# Exploring a nanobody's interface with a YCII-related protein

A phenylalanine on a helix, with leucine and isoleucine nearby, marks this site on a YCII-related domain-containing protein from a Chloroflexota bacterium. The site also takes in several strands, loops and acidic side chains.

Target: MAKYMFLQYVDESKAPRPGTPELQQQIDAFARYLEEVQAAGVFLNGDPCQPSASGFSVTAHDGQAKTTNGPMHPQSPWLNGYFVLDCKDREEAGRWAAKNPAAKGGTVEVHPILSLM

Starting nanobody: EVQLVESGGGLVQPGGSLRLSCAASGFNFRYYGMSWVRQAPGKGLEWIGRISFKGDTYYNPSLKSLVTISRDNSKNTLYLQMNSLRAEDTATYYCARGPPFLFGPPSDIRYLDYWGQGTTVTVSS

Predicted complex (target, then binder):
Amino acid sequence: MAKYMFLQYVDESKAPRPGTPELQQQIDAFARYLEEVQAAGVFLNGDPCQPSASGFSVTAHDGQAKTTNGPMHPQSPWLNGYFVLDCKDREEAGRWAAKNPAAKGGTVEVHPILSLM
Amino acid sequence: EVQLVESGGGLVQPGGSLRLSCAASGFNFRYYGMSWVRQAPGKGLEWIGRISFKGDTYYNPSLKSLVTISRDNSKNTLYLQMNSLRAEDTATYYCARGPPFLFGPPSDIRYLDYWGQGTTVTVSS
């Protein structure tokens, strides 16, 4: 068993529009995914991000901080949210990544979290 | 079918308190975010706040000190507690369903896919 960080990267220009069937399908897809990871007992945490434009980066050099607004990379896709799941191995983590709605039309980047035990 | 039914509205005196309920059915309530929105007579929709699937709350800054949103997943019910009510709080109050995760700012009501019929609150002497 190991913890895996799932980083959801999406193209915001392809997000479903309000008032469309595609939006409702995406809402239901994330609700279903959340139900499945909790029912399987693998869910540890997950949060959405606000739109990428509200993000910022800070680099500190010789005690001086430089802040750059917006996502670190100027081009889509951008970080949209994350999950942390407790999976038995990389193969299980890969299966959960494939089921994540952000993997459709975007990418889920998966990182095993270093365990101190 | 998804249904949201607000209740608990009515007449209340200024300075009073009121708790509104929203009974949810036709979906797995606990895996969705929920919001409260109100509309005063002759005015547009005003977002009150939102509660995530795991209980995190976000409030309209102008109403933050007056309202509390909670949910009881065992009863499929969303609540709005309102205190220190004023005449300007007279409105129809709606509950609405949204994603478990946000697609934009929590105040963006365009991402709410199902709405209740509303319950009317009148604050008057």
């Amino acid at each position: 068993m190991a913890k895996y960080m799932f980083l959801q990267y999406v193209d915001e220009s392809k997000a479903p529009r309000p008032g469309t069937p595609e939006l409702q399908q995406q809402i239901d897809a994330f609700a279903r995914y959340l139900e499945e990871v909790q029912a399987a007992g693998v869910f540890l945490n997950g949060d959405p991000c606000q739109p990428s434009a509200s993000g910022f980066s800070v680099t500190a050099h010789d005690g001086q901080a430089k802040t750059t607004n917006g996502p670190m990379h100027p081009q889509s896709p951008w970080l949209n949210g994350y999950f942390v799941l407790d999976c038995k191995d990389r193969e299980e983590a890969g299966r959960w990544a494939a089921k994540n709605p952000a993997a459709k039309g975007g990418t889920v980047e998966v990182h095993p979290i270093l365990s101190l035990m | 079918e998804v249904q949201l039914v607000e209740s608990g509205g009515g007449l209340v005196q200024p300075g009073g308190s009121l708790r509104l309920s929203c009974a949810a059915s036709g979906f797995n309530f606990r895996y969705y975010g929920m919001s409260w929105v109100r509309q005063a007579p002759g005015k547009g929709l005003e977002w009150i706040g939102r509660i995530s699937f795991k209980g995190d709350t976000y409030y309209n800054p102008s109403l933050k000190s007056l309202v509390t949103i909670s949910r009881d997943n065992s009863k499929n019910t969303l609540y709005l507690q309102m205190n220190s009510l004023r005449a300007e709080d007279t409105a129809t109050y709606y509950c609405a369903r949204g994603p478990p995760f946000l697609f934009g700012p929590p105040s963006d009501i365009r991402y709410l896919d199902y709405w209740g019929q509303g319950t009317t609150v009148t604050v008057s002497s």

All structures and binding outcomes here are computed predictions, not measurements. Numbering is sequential along each chain, without an antibody scheme. Each mutant is made from the best design so far, called the reference. Substituted residues always belong to the binder, and the residues they touch belong to the target.

## 1. Phe103→Tyr, Ile109→Leu, Asp113→Asn

Q: In CDR3, Phe103 lies against the target's Leu23, Gln26, Ile27 and Phe30, Ile109 has no steady partner, and Asp113 touches Ile27 near the like-charged Asp28. Do these substitutions compromise predicted binding?

A: Yes, they do. Asn113 gains a hydrogen bond to Gln24, but the binder's Tyr114 loses its own, and Tyr103 leaves Ile27 and Phe30. The lost contacts may outweigh any relief from charge repulsion.

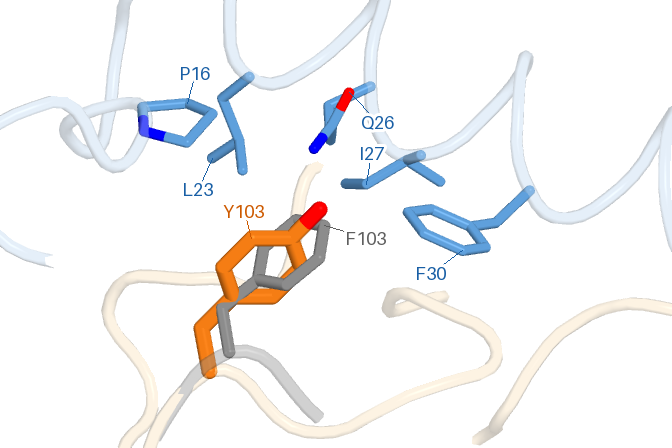
Phe103→Tyr, with the old side chain gray, the new one orange, and target residues including Leu23, Ile27 and Phe30 blue. These views use one predicted model apiece and draw its polar contacts as dashes; some don't hold up in repeat predictions, and the text doesn't count them.

## 2. Tyr31→Pro, Phe103→Asn, Tyr114→Gln

Q: Tyr31 in CDR1 covers Ala31, Leu34 and Glu35, Phe103 meets the patch around Ile27, and Tyr114 hydrogen-bonds to Gln24. Would you expect these replacements to loosen the hold?

A: Yes, the modelled hold loosens greatly, and no reliable pose emerges. Removing three aromatic rings probably strips away too much packing surface.

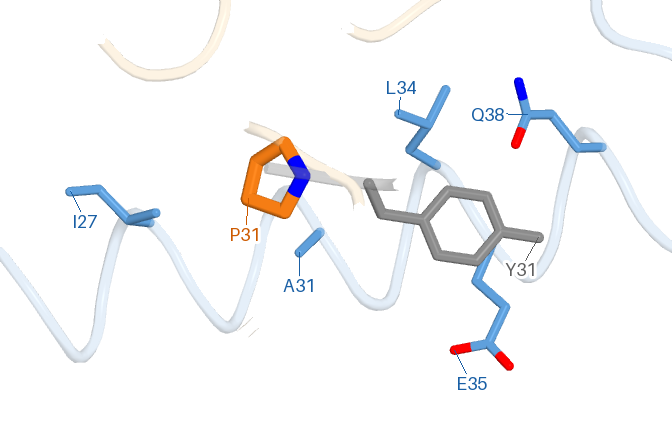
Tyr31→Pro beside the target's Ala31, Leu34 and Glu35.

## 3. Asn28→Asp, Phe103→Leu, Pro105→Asp

Q: Asn28 in CDR1 hydrogen-bonds to Glu35, Phe103 rests on the helix, and Pro105 in CDR3 meets Pro51. How does this mutant compare in predicted affinity?

A: It falls short of the reference. Asp28 puts a negative charge beside the target's Glu35, while Leu103 and Asp105 only graze their partners. Repulsion and thinner packing could both contribute.

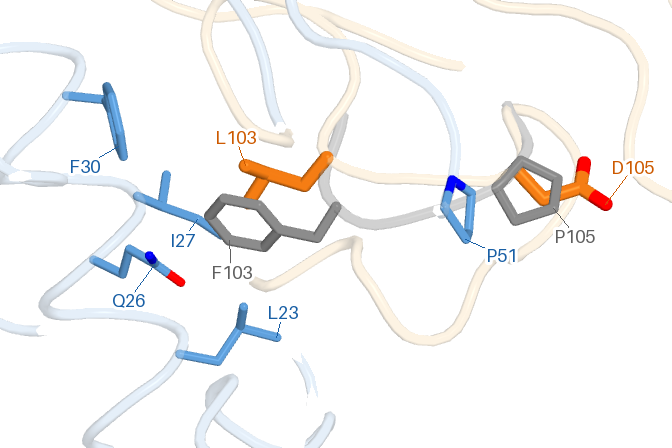
Phe103→Leu and Pro105→Asp with the target's Leu23, Ile27, Phe30 and Pro51.

## 4. Pro99→Phe

Q: Pro99 in CDR3 sits against Ile27. With phenylalanine there, does the binder hold on as well as before?

A: No, it is predicted to hold far less well. Phe99 reaches Gln26 and Phe30 as well as Ile27, but the binder's Arg97 loses its salt bridge to Asp28, and its Tyr114 loses the hydrogen bond to Gln24. The compact, rigid proline probably maintains a loop shape that suits the rest of the interface.

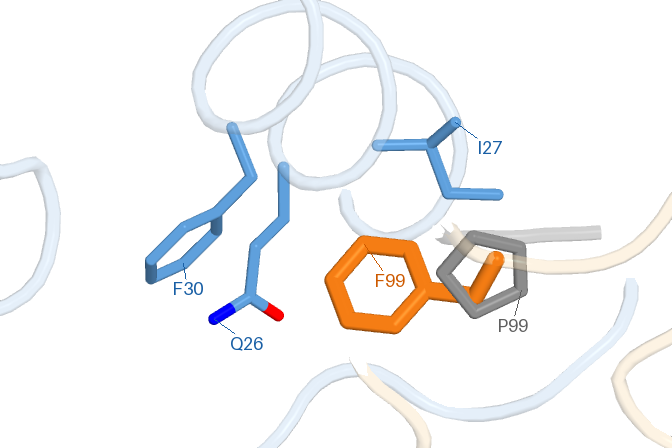
Pro99→Phe next to the target's Gln26, Ile27 and Phe30.

## 5. Arg110→Phe

Q: Arg110 in CDR3 leans on Pro18, in a target loop. Is phenylalanine predicted to be an improvement?

A: No, it is a step backward. Phe110 touches the same proline, so the contacts do not explain the loss.

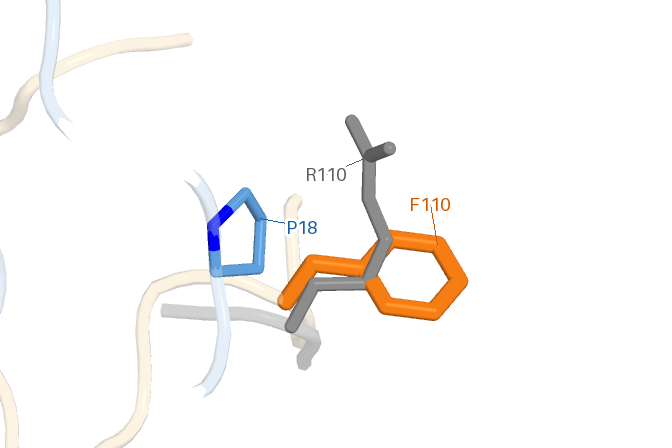
Arg110→Phe beside the target's Pro18.

## 6. Asn28→Thr, Tyr111→Phe, Tyr114→Leu

Q: Asn28 and Tyr114 hydrogen-bond to Glu35 and Gln24 respectively, and Tyr111 in CDR3 rests on Pro18 and Leu23. Does replacing them compromise binding?

A: Yes, predicted binding suffers badly. Phe111 keeps both partners, but Thr28 and Leu114 make no lasting contact. A new hydrogen bond from the binder's Asp113 to Gln24 apparently cannot make up for losses at both ends of the helix.

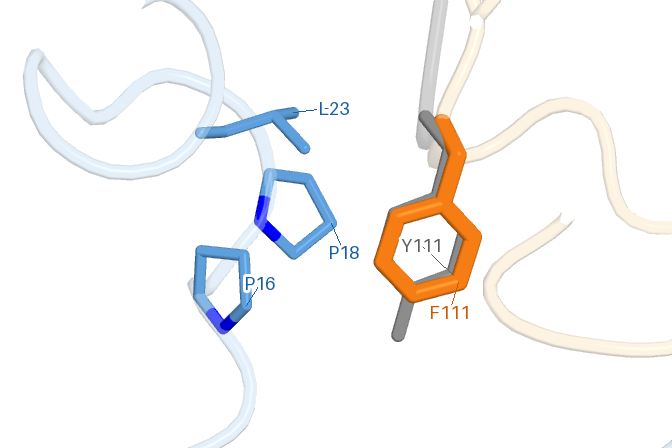
Tyr111→Phe with the target's Pro16, Pro18 and Leu23.

## 7. Pro105→Tyr

Q: Pro105 touches only Pro51. Would you expect tyrosine to loosen the hold?

A: No, it tightens the predicted hold, and this mutant becomes the reference. Tyr105 keeps Pro51 and extends to Gln50 and Ser54. A broad ring with a polar tip plausibly suits this partly polar surface.

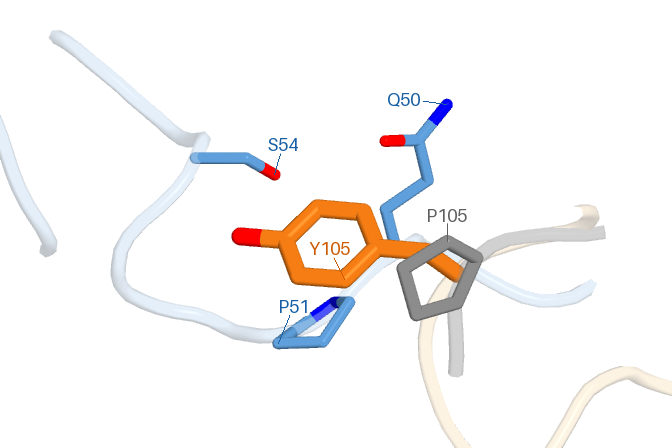
Pro105→Tyr alongside the target's Gln50, Pro51 and Ser54.

## 8. Tyr32→Arg, Phe101→Leu, Tyr105→Met

Q: Tyr32 in CDR1 touches Ile27 and Ala31 and hydrogen-bonds to Asp28. Phe101 in CDR3 nestles among Phe30, Gly46, Asp47, Pro48 and Phe83, while Tyr105 covers the Pro51 patch. How does the mutant's affinity compare?

A: It is computed to fall far short. The pose shifts, Arg32 only brushes the helix, Leu101 moves to Leu34, Phe43 and Gly46, and Met105 retains just Pro51. The rings probably help seat the binder, though their separate roles cannot be untangled here.

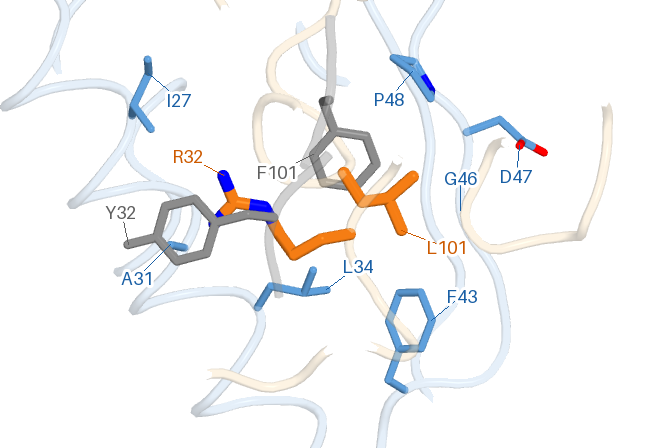
Phe101→Leu and Tyr32→Arg with target residues including Ile27, Leu34, Phe43 and Pro48.

## 9. Gly98→Ser, Pro99→Phe, Tyr105→Gly

Q: Gly98 in CDR3 grazes Ile27, Pro99 rests on it, and Tyr105 spans Gln50, Pro51 and Ser54. Does this mutant still hold on as well?

A: No, its predicted hold is much weaker. Phe99 spreads along the helix, but the binder's Pro100 loses Phe30, Ser98 has no steady partner, and Gly105 scarcely reaches Pro51. Disturbing the loop while giving up the tyrosine's packing is a likely explanation.

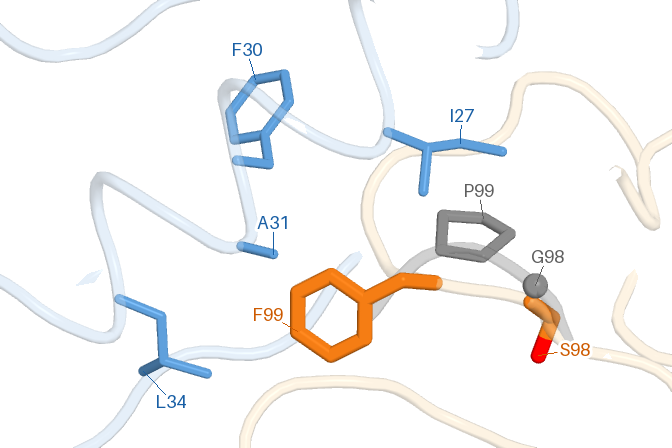
Pro99→Phe and Gly98→Ser near the target's Ile27, Phe30, Ala31 and Leu34.

## 10. Lys54→Pro, Phe103→Gly, Tyr111→Phe

Q: Lys54 in CDR2 forms a salt bridge with Asp47 and hydrogen-bonds to Asn45 and the Gly46 backbone. Phe103 now touches Leu23 and Gln26, and Tyr111 meets Pro18 and Leu23. Is this mutant a predicted improvement?

A: No, it is a large step backward, with no dependable pose. Proline cannot supply lysine's polar bonds and glycine has no side chain to pack, so both may contribute.

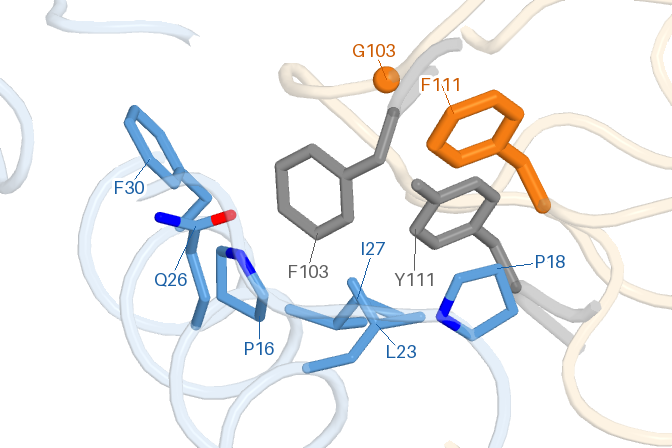
Phe103→Gly and Tyr111→Phe with target residues including Pro18, Leu23 and Gln26.

## 11. Tyr31→Phe, Phe53→Leu, Arg97→Met

Q: Tyr31 lies on Ala31, Leu34 and Glu35, Phe53 in CDR2 meets Leu34 and Phe43, and Arg97 in CDR3 pairs with Asp28. Do these substitutions compromise predicted binding?

A: Yes, severely, and the binder's placement becomes uncertain. Methionine cannot form the salt bridge, a plausible cause, although altered packing around Leu34 may also matter.

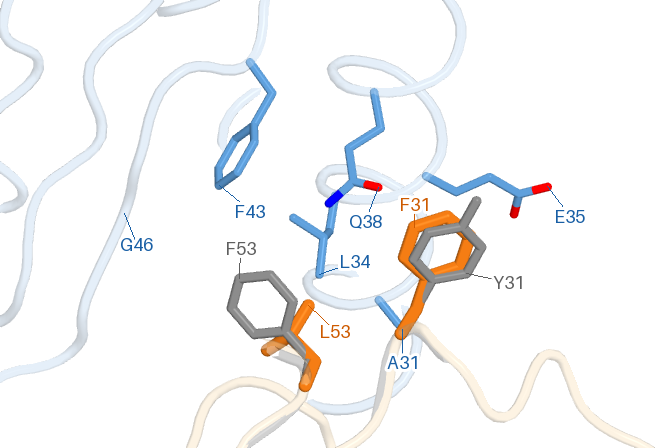
Tyr31→Phe and Phe53→Leu, laid onto the reference pose, near the target's Leu34, Glu35 and Phe43.

## 12. Tyr31→Trp, Pro100→Leu, Phe101→Leu

Q: Tyr31 rests on the helix, Pro100 in CDR3 touches Phe30, and Phe101 sits between Phe30 and the strands. Would you expect this mutant to loosen the hold?

A: Yes, the computed hold loosens sharply. Trp31 meets Leu34 and Gln38 and Leu100 meets Phe30 and Leu34, but Leu101 merely skims Pro48. The binder's Tyr32 and Arg97 also lose their bonds to Asp28. As in mutant 8, leucine seems a poor fit for the pocket at position 101.

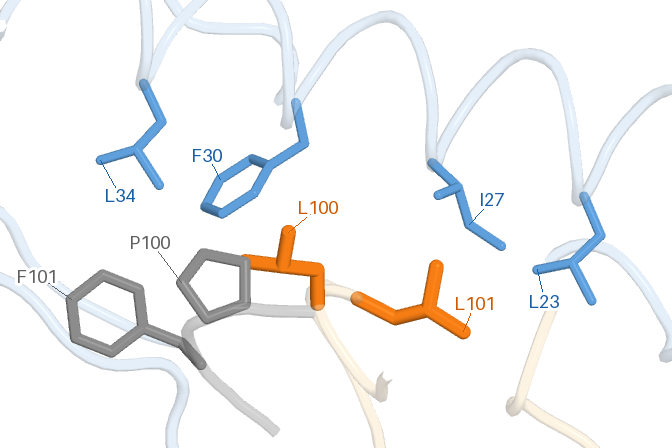
Phe101→Leu and Pro100→Leu, with the old binder laid onto the new pose, near the target's Leu23, Ile27, Phe30 and Leu34.

## 13. Pro100→Gly, Phe101→Trp, Leu102→Gly

Q: Pro100 touches Phe30, Phe101 occupies the pocket beside it, and Leu102 brushes Pro48. How does this mutant compare in predicted affinity?

A: It outperforms the reference and replaces it. Trp101 keeps the old ring's partners and adds Gln8, Leu34, Gly81 and Tyr82, while the glycines hardly touch the target. They may give the larger ring room to settle, but no substitution can take the credit alone.

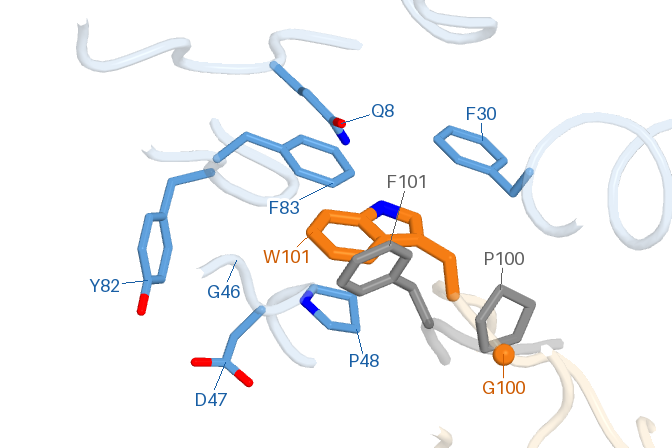
Phe101→Trp and Pro100→Gly among target residues including Gln8, Phe30, Pro48 and Phe83.

## 14. Ser107→Gly

Q: Ser107 in CDR3 makes no lasting contact. With glycine there, does the binder hold on as well?

A: Yes, about as well in the prediction, and the reference keeps its serine. Gly107 has no steady partner either, which probably explains the similar result.

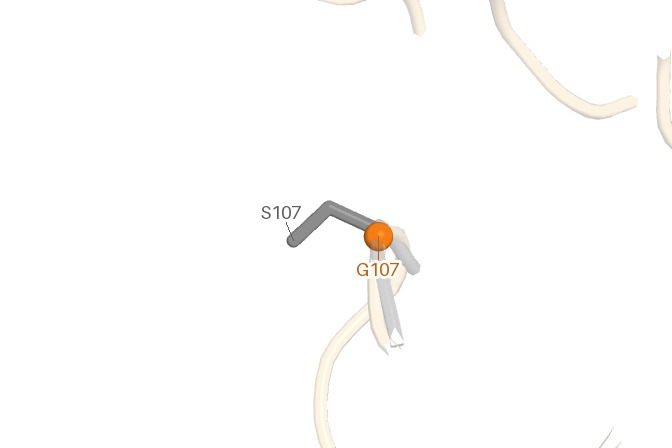
Ser107→Gly, with no target residue close enough to draw.

## 15. Gly33→Ala, Tyr58→Asp, Gly104→Ser

Q: Gly33 in CDR1 and Tyr58 in CDR2 lack steady target contacts, and Gly104 in CDR3 skims Gln50 and Pro51. Is this mutant predicted to be an improvement?

A: Yes, and it becomes the reference. Ala33 and Asp58 gain no partners, and Ser104 only brushes Pro51. Elsewhere in the binder, the Gly102 backbone gains a hydrogen bond to Asn80 and Asp113 regains Ile27, while Trp101 gives up Gly81 and Tyr82. The benefit may be indirect, through loop shape.

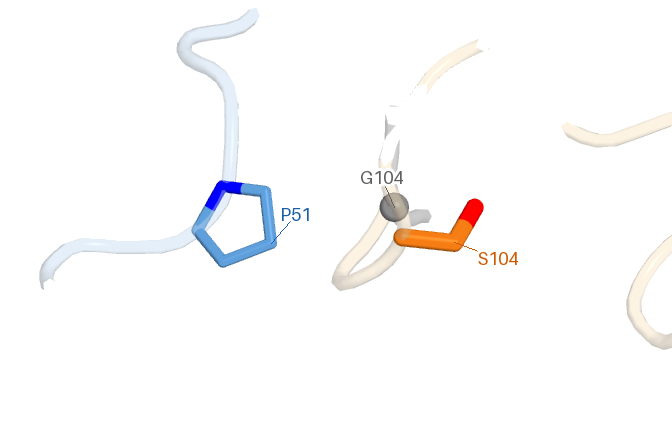
Gly104→Ser beside the target's Pro51.

## What this target wants from a binder

Mutant 15 is the best design, with predicted binding far better than the start. It carries Gly33→Ala, Tyr58→Asp, Pro100→Gly, Phe101→Trp, Leu102→Gly, Gly104→Ser and Pro105→Tyr.

Final nanobody: EVQLVESGGGLVQPGGSLRLSCAASGFNFRYYAMSWVRQAPGKGLEWIGRISFKGDTDYNPSLKSLVTISRDNSKNTLYLQMNSLRAEDTATYYCARGPGWGFSYPSDIRYLDYWGQGTTVTVSS

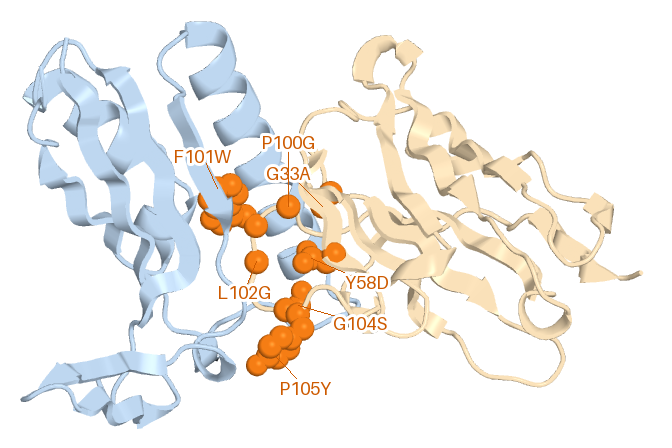
The final complex, with the target pale blue, the binder pale orange, and side chains that differ from the start as orange spheres.

The predictions favor a large aromatic residue at binder position 101, between the target's Phe30, Pro48 and Phe83, with tryptophan flanked by glycines faring best. They also favor tyrosine at 105 over the Pro51 patch. Single substitutions support keeping the binder's Pro99 and Arg110 over phenylalanine.

With less certainty, because these positions change only in groups, they favor keeping the binder's aromatic Tyr31, Tyr32, Phe53 and Phe103. The same goes for its polar links: Arg97 to the target's Asp28, Lys54 to Asp47, Asn28 to Glu35, and Tyr114 to Gln24.

The predictions argue against shrinking the interface rings, placing an acid beside the target's Glu35, and adding bulk at binder position 99, where extra contacts come at the expense of others.